# A nanobody on the helical face of a DnaD domain protein

The surface covered in this exercise is a mostly helical face of a DnaD domain protein from Bacteroidaceae. It presents a cluster of aromatic side chains, with acidic residues and a loop arginine nearby. The binder is a nanobody (VHH) with three binding loops, CDR1, CDR2 and CDR3.

Target sequence: MRCRMVNSYLAVFNCDMPALVEIEKTYGYEFLQAYLEGWIVNLREFVNVGKKMTDIQTFEAAMIILQDYKYLTIADINLLFKRAKSGYYGKLYDRLDGQIILDWFRTYDKERMIAAEEESINEASQYKNDPYERTSEQLMANDHKFKKWKMQHFMNKSR

Starting nanobody: EVQLVESGGGVVQPGGSLRLSCAASGFIFDFLLMYWYRQAAGIERELIASITSRGGTNYVDSVKGRFTISRDNSENTMYLQMNSLRAEDTGLYYCAAFHFDFDDGEFDIYWGQGTLVTVSS

Computed backbone of the complex, before any changes:
């Protein structure tokens, strides 16, 4: 399944991409360190702030992220940095530093947990009788069409 | 169409040396990470050495001090210098390379076909 254009937590939950901890077991810690440093460097070059992170600060930020967030998947990291670039976590005026990036991870994690709860509640409620019964039937029919479309696209696009 | 081609495998006596090469061809990417794996008969593939685009290296304990990984980014070639070879080093040696496209958010993983190393007297 391709997860390049992940735009929501629901899309992340439906991606079959490895968690960082699984990548560490397969490819080692140095790979994860280089991967996250690469993201931070990519972000540094995307934003134009007066005070940029040094290579040492970049190394340290990646190291701290890996202490707490190895359960996140590649799709989670994609979404987080995509949102950071688009200003979802706020505009960067004068600096980029490790504390700012760590704040993004804390915010992402909180929002992710809320979205996971909402997904679990929505799945449980999809069989309940809704006062707006026609709307529920329309939603179920549209959902069936989207699932069929996703299956066809996965079968036609190989990774 | 990136391809990885290993070379340098062969038969050597215990205590001998070999130098493996992994050359990348096709459209050249800035590989984030390159690896050497080995697989002995009936055993799971094991990662033995890695090198980052910045030159950071990592080795499993069984090869530390005997094997040296290096890369030449101008030639898109990775090397594994294997010294003091032991019978336990016998196996099929693969290279792998990781490219991460920060615009697409996707890893592309490229594998070589493998080159056989046999250490026997």
């Amino acid at each position: 399944m391709r997860c390049r254009m992940v735009n929501s937590y629901l899309a992340v939950f439906n991606c079959d991409m490895p968690a960082l901890v699984e990548i560490e077991k397969t490819y080692g810690y140095e790979f994860l360190q280089a991967y996250l440093e690469g993201w931070i460097v990519n972000l540094r070059e995307f934003v134009n702030v007066g005070k940029k992170m040094t290579d040492i600060q970049t190394f340290e930020a990646a190291m701290i992220i890996l202490q707490d967030y190895k359960y996140l998947t590649i799709a989670d990291i994609n979404l987080l940095f995509k949102r950071a670039k688009s200003g979802y976590y706020g505009k960067l005026y004068d600096r980029l530093d490790g504390q700012i990036i760590l704040d993004w991870f804390r915010t992402y994690d909180k929002e992710r947990m809320i979205a996971a709860e909402e997904e679990s509640i929505n799945e449980a409620s999809q069989y309940k009788n809704d006062p707006y019964e026609r709307t529920s039937e329309q939603l179920m029919a549209n959902d069936h069409k989207f699932k069929k479309w996703k299956m066809q696209h996965f079968m036609n696009k190989s990774r | 169409e990136v391809q990885l081609v290993e070379s340098g495998g062969g038969v050597v006596q215990p205590g001998g040396s070999l130098r493996l090469s992994c050359a990348a061809s096709g459209f050249i990417f800035d590989f984030l990470l390159m690896y050497w794996y080995r697989q002995a008969a009936g055993i799971e593939r094991e990662l033995i050495a890695s090198i980052t685009s910045r030159g950071g290296t990592n080795y499993v304990d069984s090869v530390k001090g005997r094997f040296t990984i290096s890369r030449d980014n101008s030639e898109n070639t990775m090397y594994l210098q294997m010294n003091s070879l032991r019978a336990e080093d016998t196996g099929l040696y693969y290279c792998a390379a990781f490219h991460f496209d920060f615009d697409d958010g996707e890893f592309d993983i490229y594998w070589g076909q493998g080159t056989l190393v046999t250490v026997s007297s």

All structures and outcomes here come from computation, not from experiment. Residues are numbered sequentially along each chain, not by an antibody scheme. Each step changes the template, meaning the best nanobody so far, and is judged against it.

## CDR3 and CDR1 by the aromatic cluster and loop arginine

Step 1. Is predicted binding impaired by F98S, in CDR3?

Result: Yes, it is impaired, and the template stays. Binder Phe98 rests against target Phe31, whereas the serine variant cannot be placed reliably on the target. A small polar side chain probably covers that ring poorly.

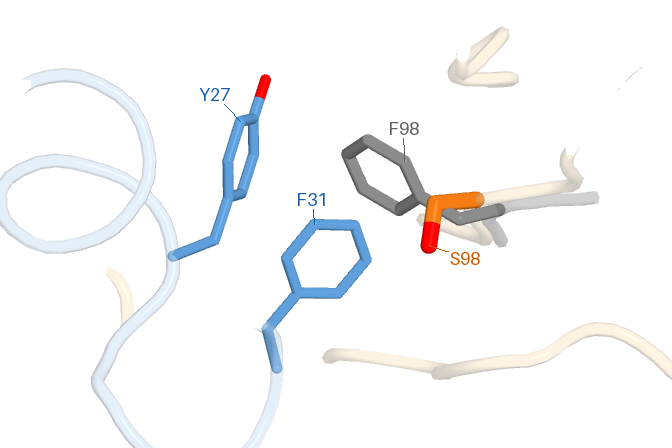
F98S laid onto the template's pose, with the old side chain gray, the new one orange, and target Tyr27 and Phe31 blue. The close-ups each come from a single predicted structure, whose polar contacts are dashed; the text goes by what most predictions agree on, which may be fewer bonds.

Step 2. Is the target expected to be bound less tightly after L33P+E106M, in CDR1 and CDR3?

Result: Yes, less tightly, so the pair is dropped. In the template, binder Leu33 meets target Phe31 and binder Glu106 forms a salt bridge with target Arg4. The variant has no dependable modelled position. Proline may distort CDR1 and methionine cannot pair charges, but their effects are not separated.

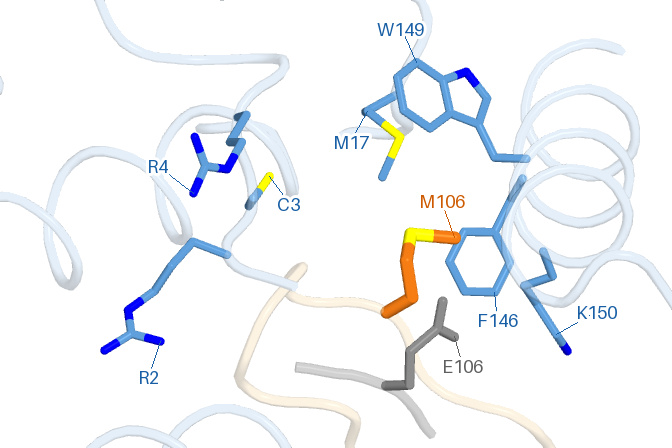
E106M, with target residues including Cys3, Arg4 and Met17.

## CDR2 and CDR3 across the helical face

Step 3. Is the R54V variant, altered in CDR2, likely to gain or lose affinity?

Result: It is predicted to gain affinity, and becomes the template. Binder Arg54 forms a salt bridge with target Glu37; valine instead nestles against target Glu37, Asp55 and Thr58. The nanobody shifts, bringing its Leu33 onto target Ala34 and breaking the backbone hydrogen bond from its Gly105 to target Asn78. Close packing seems to be worth more here than a charge pair, which must compete with water.

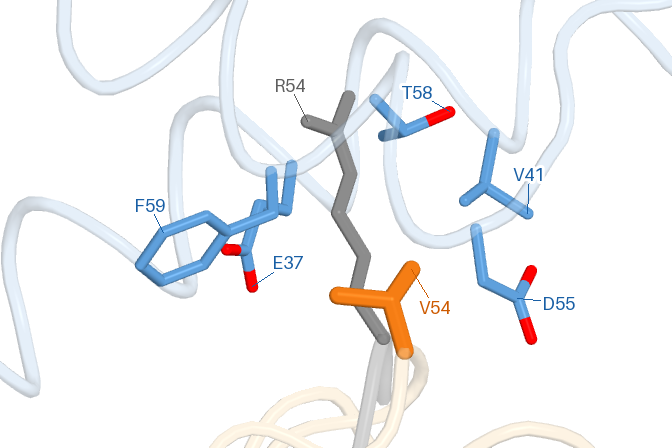
R54V, with the old binder laid onto the new pose, beside target Glu37, Asp55 and Thr58.

Step 4. Does F98G, in CDR3, impair modelled binding?

Result: Yes, severely, and the change is discarded. Glycine only grazes target Phe31, which phenylalanine covers. In the shifted pose, binder Ile109 reaches target Tyr27 and Phe31, but binder Val54 leaves target Glu37 and Thr58. Removing this side chain appears to unsettle CDR2 as well.

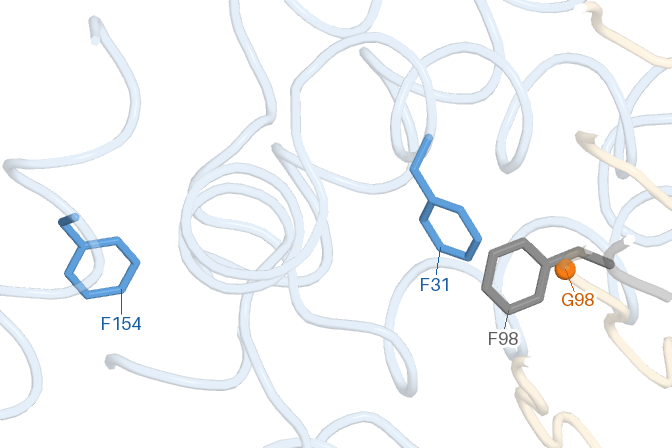
F98G beside target Phe31 and Phe154.

Step 5. Will the target be held less tightly in the model after S53I+F98T, in CDR2 and CDR3?

Result: No, it is predicted to be held more tightly, and both changes carry forward. Binder Ser53 hardly reaches target Val41, while isoleucine lies against both Val41 and Glu37. Binder Thr52 also gains packing against target Glu37. Binder Thr98 keeps contact with target Phe31, so a ring is not essential there in this combination. Neither change can be credited alone.

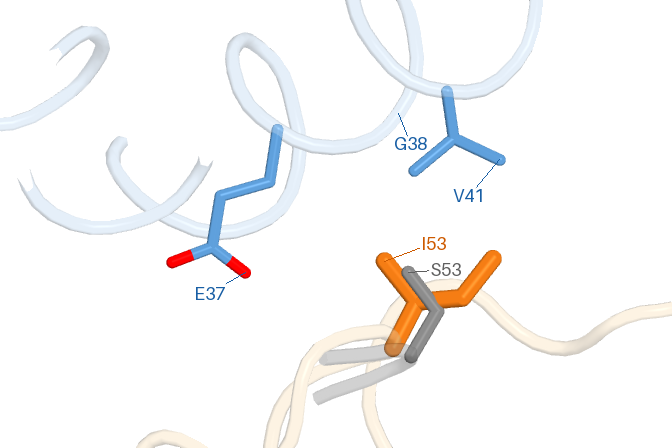
S53I beside target Glu37, Gly38 and Val41.

Step 6. Should affinity be expected to rise or fall with V54L+G105W, in CDR2 and CDR3?

Result: It is expected to fall, and the template stands. Binder Leu54 touches the same residues as valine. Binder Gly105 only brushes target Arg4, whereas tryptophan spreads over target Cys3, Arg4, Val6, Met17, Ile74, Ala75 and Asn78, hydrogen bonding to the last. Binder Ser50 gains a hydrogen bond to target Glu30, but binder Thr52 loses target Ala34 and Glu37, including its hydrogen bond. The added bulk at either site may disturb how CDR2 sits.

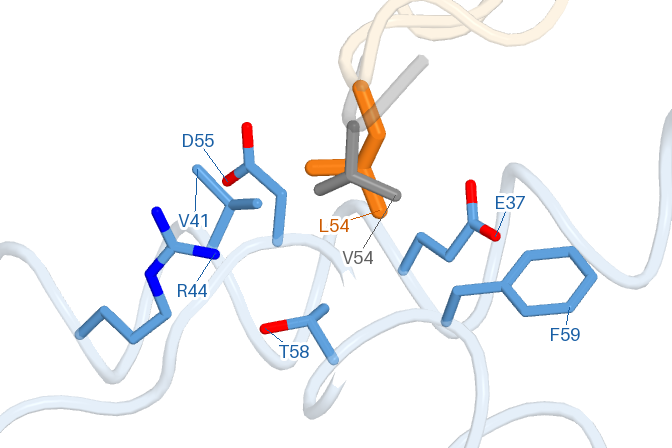
V54L beside target Glu37, Asp55, Thr58 and Phe59.

Step 7. Is computed binding impaired by I53P+F107T, in CDR2 and CDR3?

Result: Yes, greatly, and neither change is kept. In the template, binder Ile53 contacts target Glu37 and Val41, and binder Phe107 contacts target Phe31 and Tyr35. No trustworthy arrangement emerges for the variant, perhaps because both loops lose a hydrophobic anchor at once.

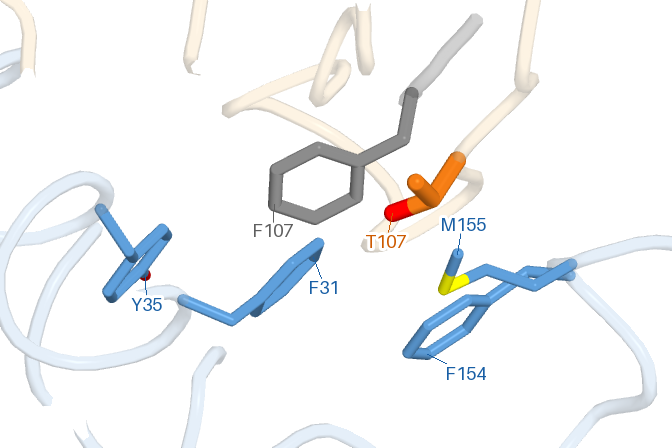
F107T, with target residues including Phe31 and Tyr35.

## CDR3 along the aromatic cluster

Step 8. Is a looser hold on the target predicted after F100I+F102N, both in CDR3?

Result: Yes, a looser one, so both phenylalanines stay. Binder Phe100 lies on target Tyr35 and Trp39, and isoleucine adds target Gly38 and Asn42. Binder Phe102 covers target Gly38, Trp39 and Asn42; asparagine keeps Trp39 and hydrogen bonds to target Lys85. The nanobody moves and picks up other contacts, but its Leu33 leaves target Phe31 and Ala34, and its Thr52 loses the hydrogen bond to target Glu37. The rings may together keep the binder aligned.

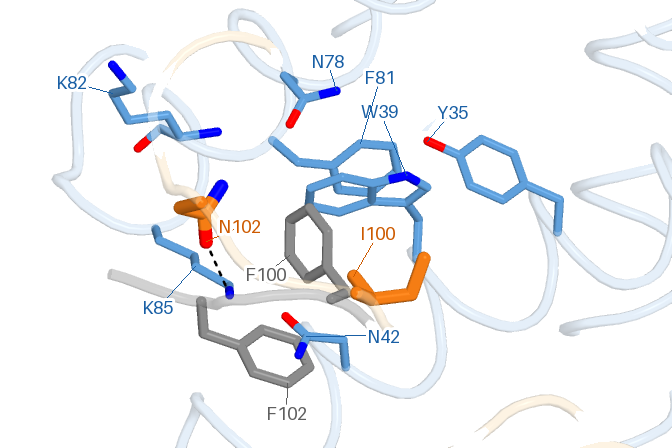
F100I+F102N, with the old binder laid onto the new pose, near target Tyr35, Trp39, Asn42 and Lys85.

Step 9. Is H99E, in CDR3, likely to add or cost affinity?

Result: It is predicted to cost affinity, and is dropped. Neither histidine nor glutamate touches the target steadily, so direct contacts do not explain this. Elsewhere, binder Ile53 trades its packing for a backbone hydrogen bond to target Glu37, binder Phe100 loses target Trp39, and the binder's own Phe31 meets target Val41 and Asn42. An effect on loop shape is plausible.

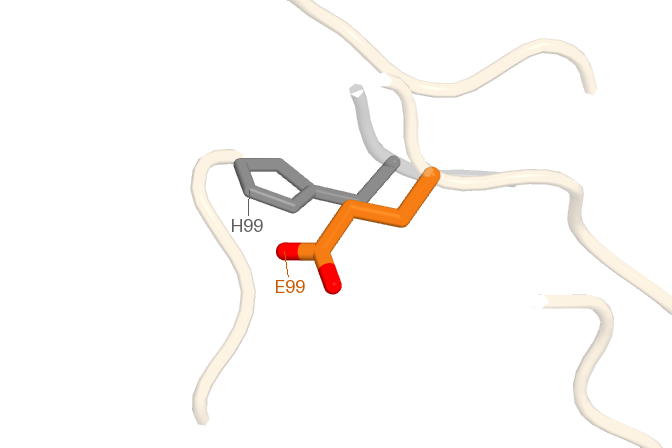
H99E, with no target residue near enough to be drawn.

Step 10. Does D104P+F107S, in CDR3, impair predicted binding?

Result: Yes, and the template is retained. Binder Asp104 makes a backbone hydrogen bond with target Arg4; in a shifted pose, proline instead meets target Ile23, Phe31, Tyr35 and Ile74. Binder Ser107 keeps target Phe31 but loses Tyr35, and binder Ile53 loses target Val41. Proline's new contacts apparently fail to make up the difference.

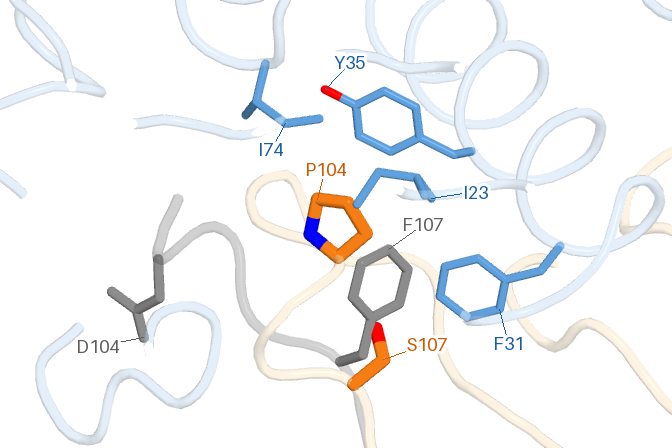
D104P+F107S, with the old binder laid onto the new pose, near target Ile23, Phe31, Tyr35 and Ile74.

Step 11. Is the target expected to be bound less tightly after F100M+F107D, in CDR3?

Result: Yes, far less tightly, and the pair is discarded. The two binder phenylalanines together span target Phe31, Tyr35 and Trp39, and the variant finds no convincing placement. Losing both rings while bringing a charge to this nonpolar patch is a likely cause.

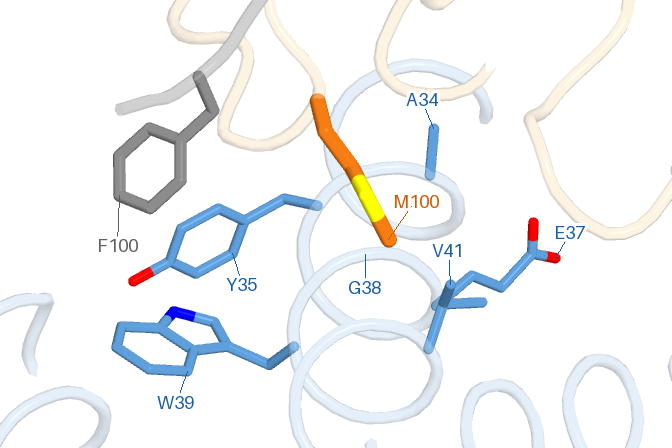
F100M laid onto the template's pose, near target Tyr35, Gly38 and Trp39.

Step 12. Is the CDR3 variant F107E+D108S likely to gain or lose affinity?

Result: It is predicted to lose a great deal, so the template stays. Glutamate at binder position 107 gives up target Phe31 and Tyr35, while position 108 has no lasting contact before or after. As the pose moves, binder Thr52 loses its packing against target Glu37, and binder Thr98 leaves target Phe31. The contacts point to F107E, though it is not isolated.

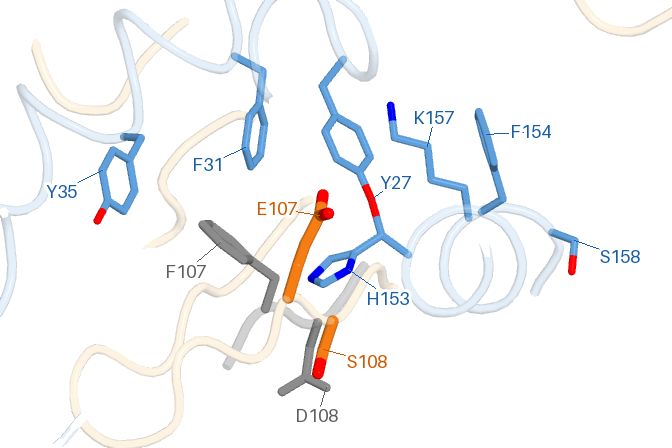
F107E+D108S, with target residues including Tyr27, Phe31 and Tyr35.

Step 13. Is modelled binding impaired by F107I alone, in CDR3?

Result: Yes, sharply, and phenylalanine is kept. Isoleucine still meets target Phe31 but no longer Tyr35. Hydrophobicity alone therefore seems insufficient: a broad, flat ring probably bridges the two target aromatics in a way that a shorter, branched chain cannot.

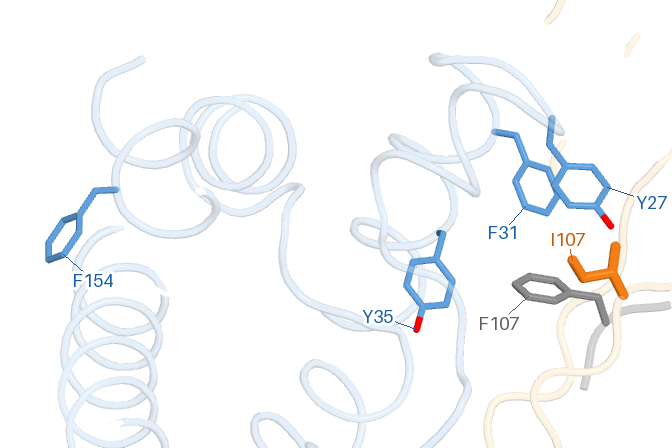
F107I beside target Tyr27, Phe31, Tyr35 and Phe154.

## Around target Arg4 and Glu37

Step 14. Will the modelled hold on the target loosen after G105L, in CDR3?

Result: No, it is predicted to tighten, and the change joins the template. Where glycine scarcely reaches target Arg4, leucine settles among target Cys3, Arg4, Met17, Ile74 and Asn78. It probably fills an unused, partly nonpolar hollow. Tryptophan reaches the same area in step 6, but V54L accompanies it, so excess size is only one possible reason for that loss.

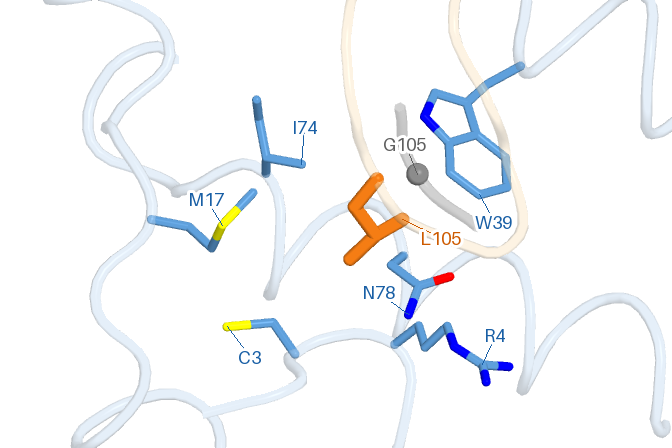
G105L among target Cys3, Arg4, Met17, Trp39, Ile74 and Asn78.

Step 15. Should affinity be expected to rise or fall with L32I+T52S, in CDR1 and CDR2?

Result: It is expected to rise, and both changes carry forward. Binder Ile32 contacts target Ala34 and Tyr35, as leucine does. Binder Ser52 keeps threonine's hydrogen bond to target Glu37 but sheds its packing against target Ala34 and Glu37. These contacts do not account for the gain.

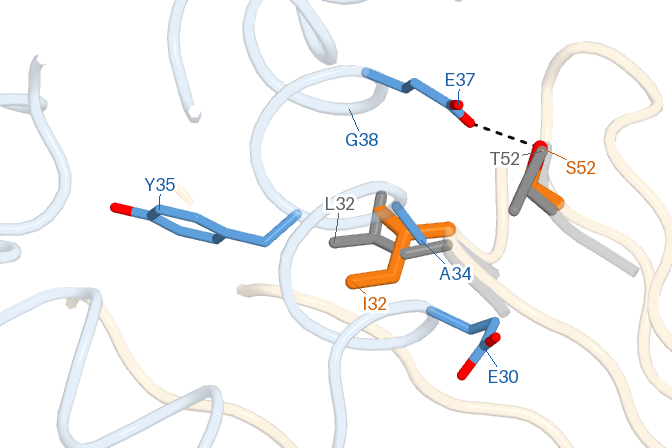
L32I+T52S beside target Ala34, Tyr35 and Glu37.

Step 16. Is predicted binding impaired by D104S, in CDR3?

Result: No, it is roughly preserved, and the template stays as it is. Binder Asp104 now forms a salt bridge with target Arg4, which serine only skims. That charge pair seems to contribute little overall.

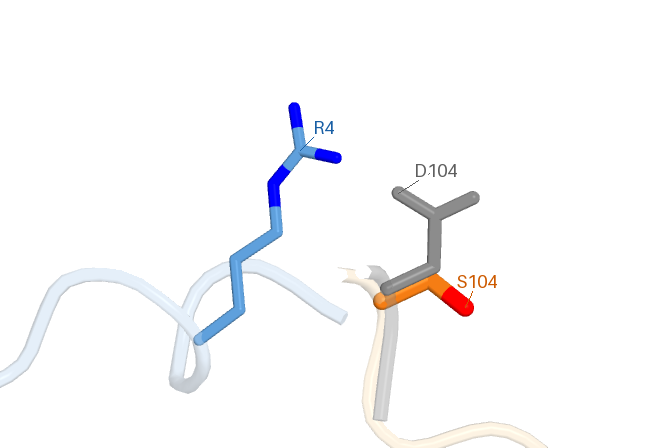
D104S, with the old binder laid onto the new pose, beside target Arg4.

Step 17. Is the target expected to be bound less tightly after I53Y, in CDR2?

Result: No, about equally tightly, and isoleucine remains. The pose shifts, and tyrosine keeps contact with target Val41 while losing target Glu37. The larger side chain appears to be tolerated without adding anything.

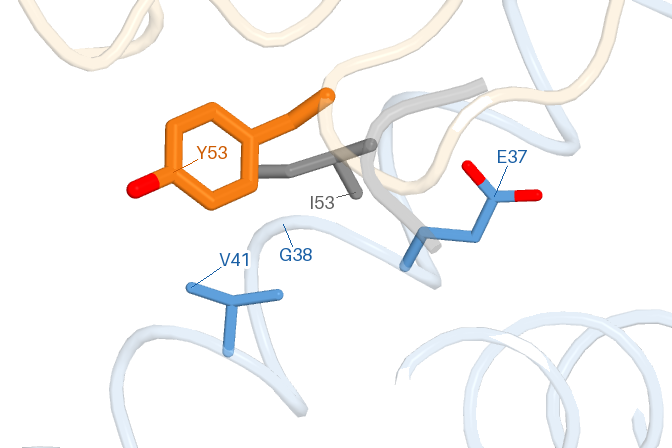
I53Y beside target Glu37, Gly38 and Val41.

## The whole interface

The best design carries L32I+T52S+S53I+R54V+F98T+G105L and is predicted to bind far better than the starting nanobody, with a confidently modelled interface.

Final nanobody: EVQLVESGGGVVQPGGSLRLSCAASGFIFDFILMYWYRQAAGIERELIASISIVGGTNYVDSVKGRFTISRDNSENTMYLQMNSLRAEDTGLYYCAATHFDFDDLEFDIYWGQGTLVTVSS

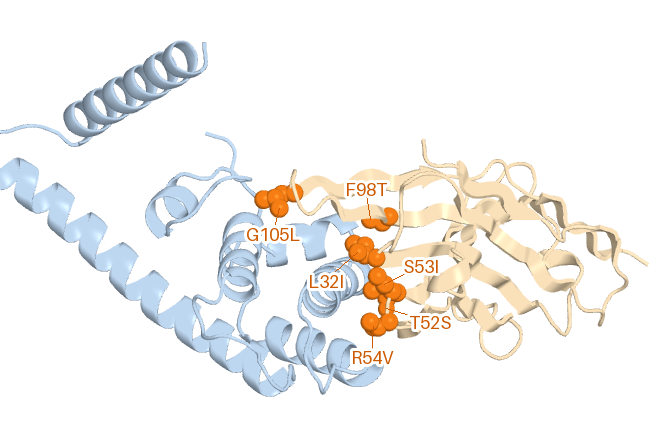
The final complex, with the target pale blue, the binder pale orange, and side chains that differ from the start as orange spheres.

The predictions favor an aromatic CDR3 over target Phe31, Tyr35 and Trp39. Binder Phe107 has the clearest support: every variant replacing it fares worse, even with isoleucine as the only change. Binder Phe100 and Phe102 also look worth keeping, though they are changed only in pairs. Binder position 98 seems to need a side chain that covers target Phe31, and threonine serves alongside Ile53. Leucine suits binder position 105, near target Met17 and Ile74.

In CDR2, the predictions favor valine over arginine at 54, and isoleucine or tyrosine at 53 against target Val41. Binder Ser52, hydrogen bonded to target Glu37, is favored together with Ile32 in CDR1. The salt bridges from binder positions 54 and 104 appear dispensable.

The changes to avoid in the binder are glycine or serine at 98, glutamate at 99 and loss of the ring at 107. The tested combinations that introduce proline, or pair Leu54 with Trp105, are also predicted to weaken binding.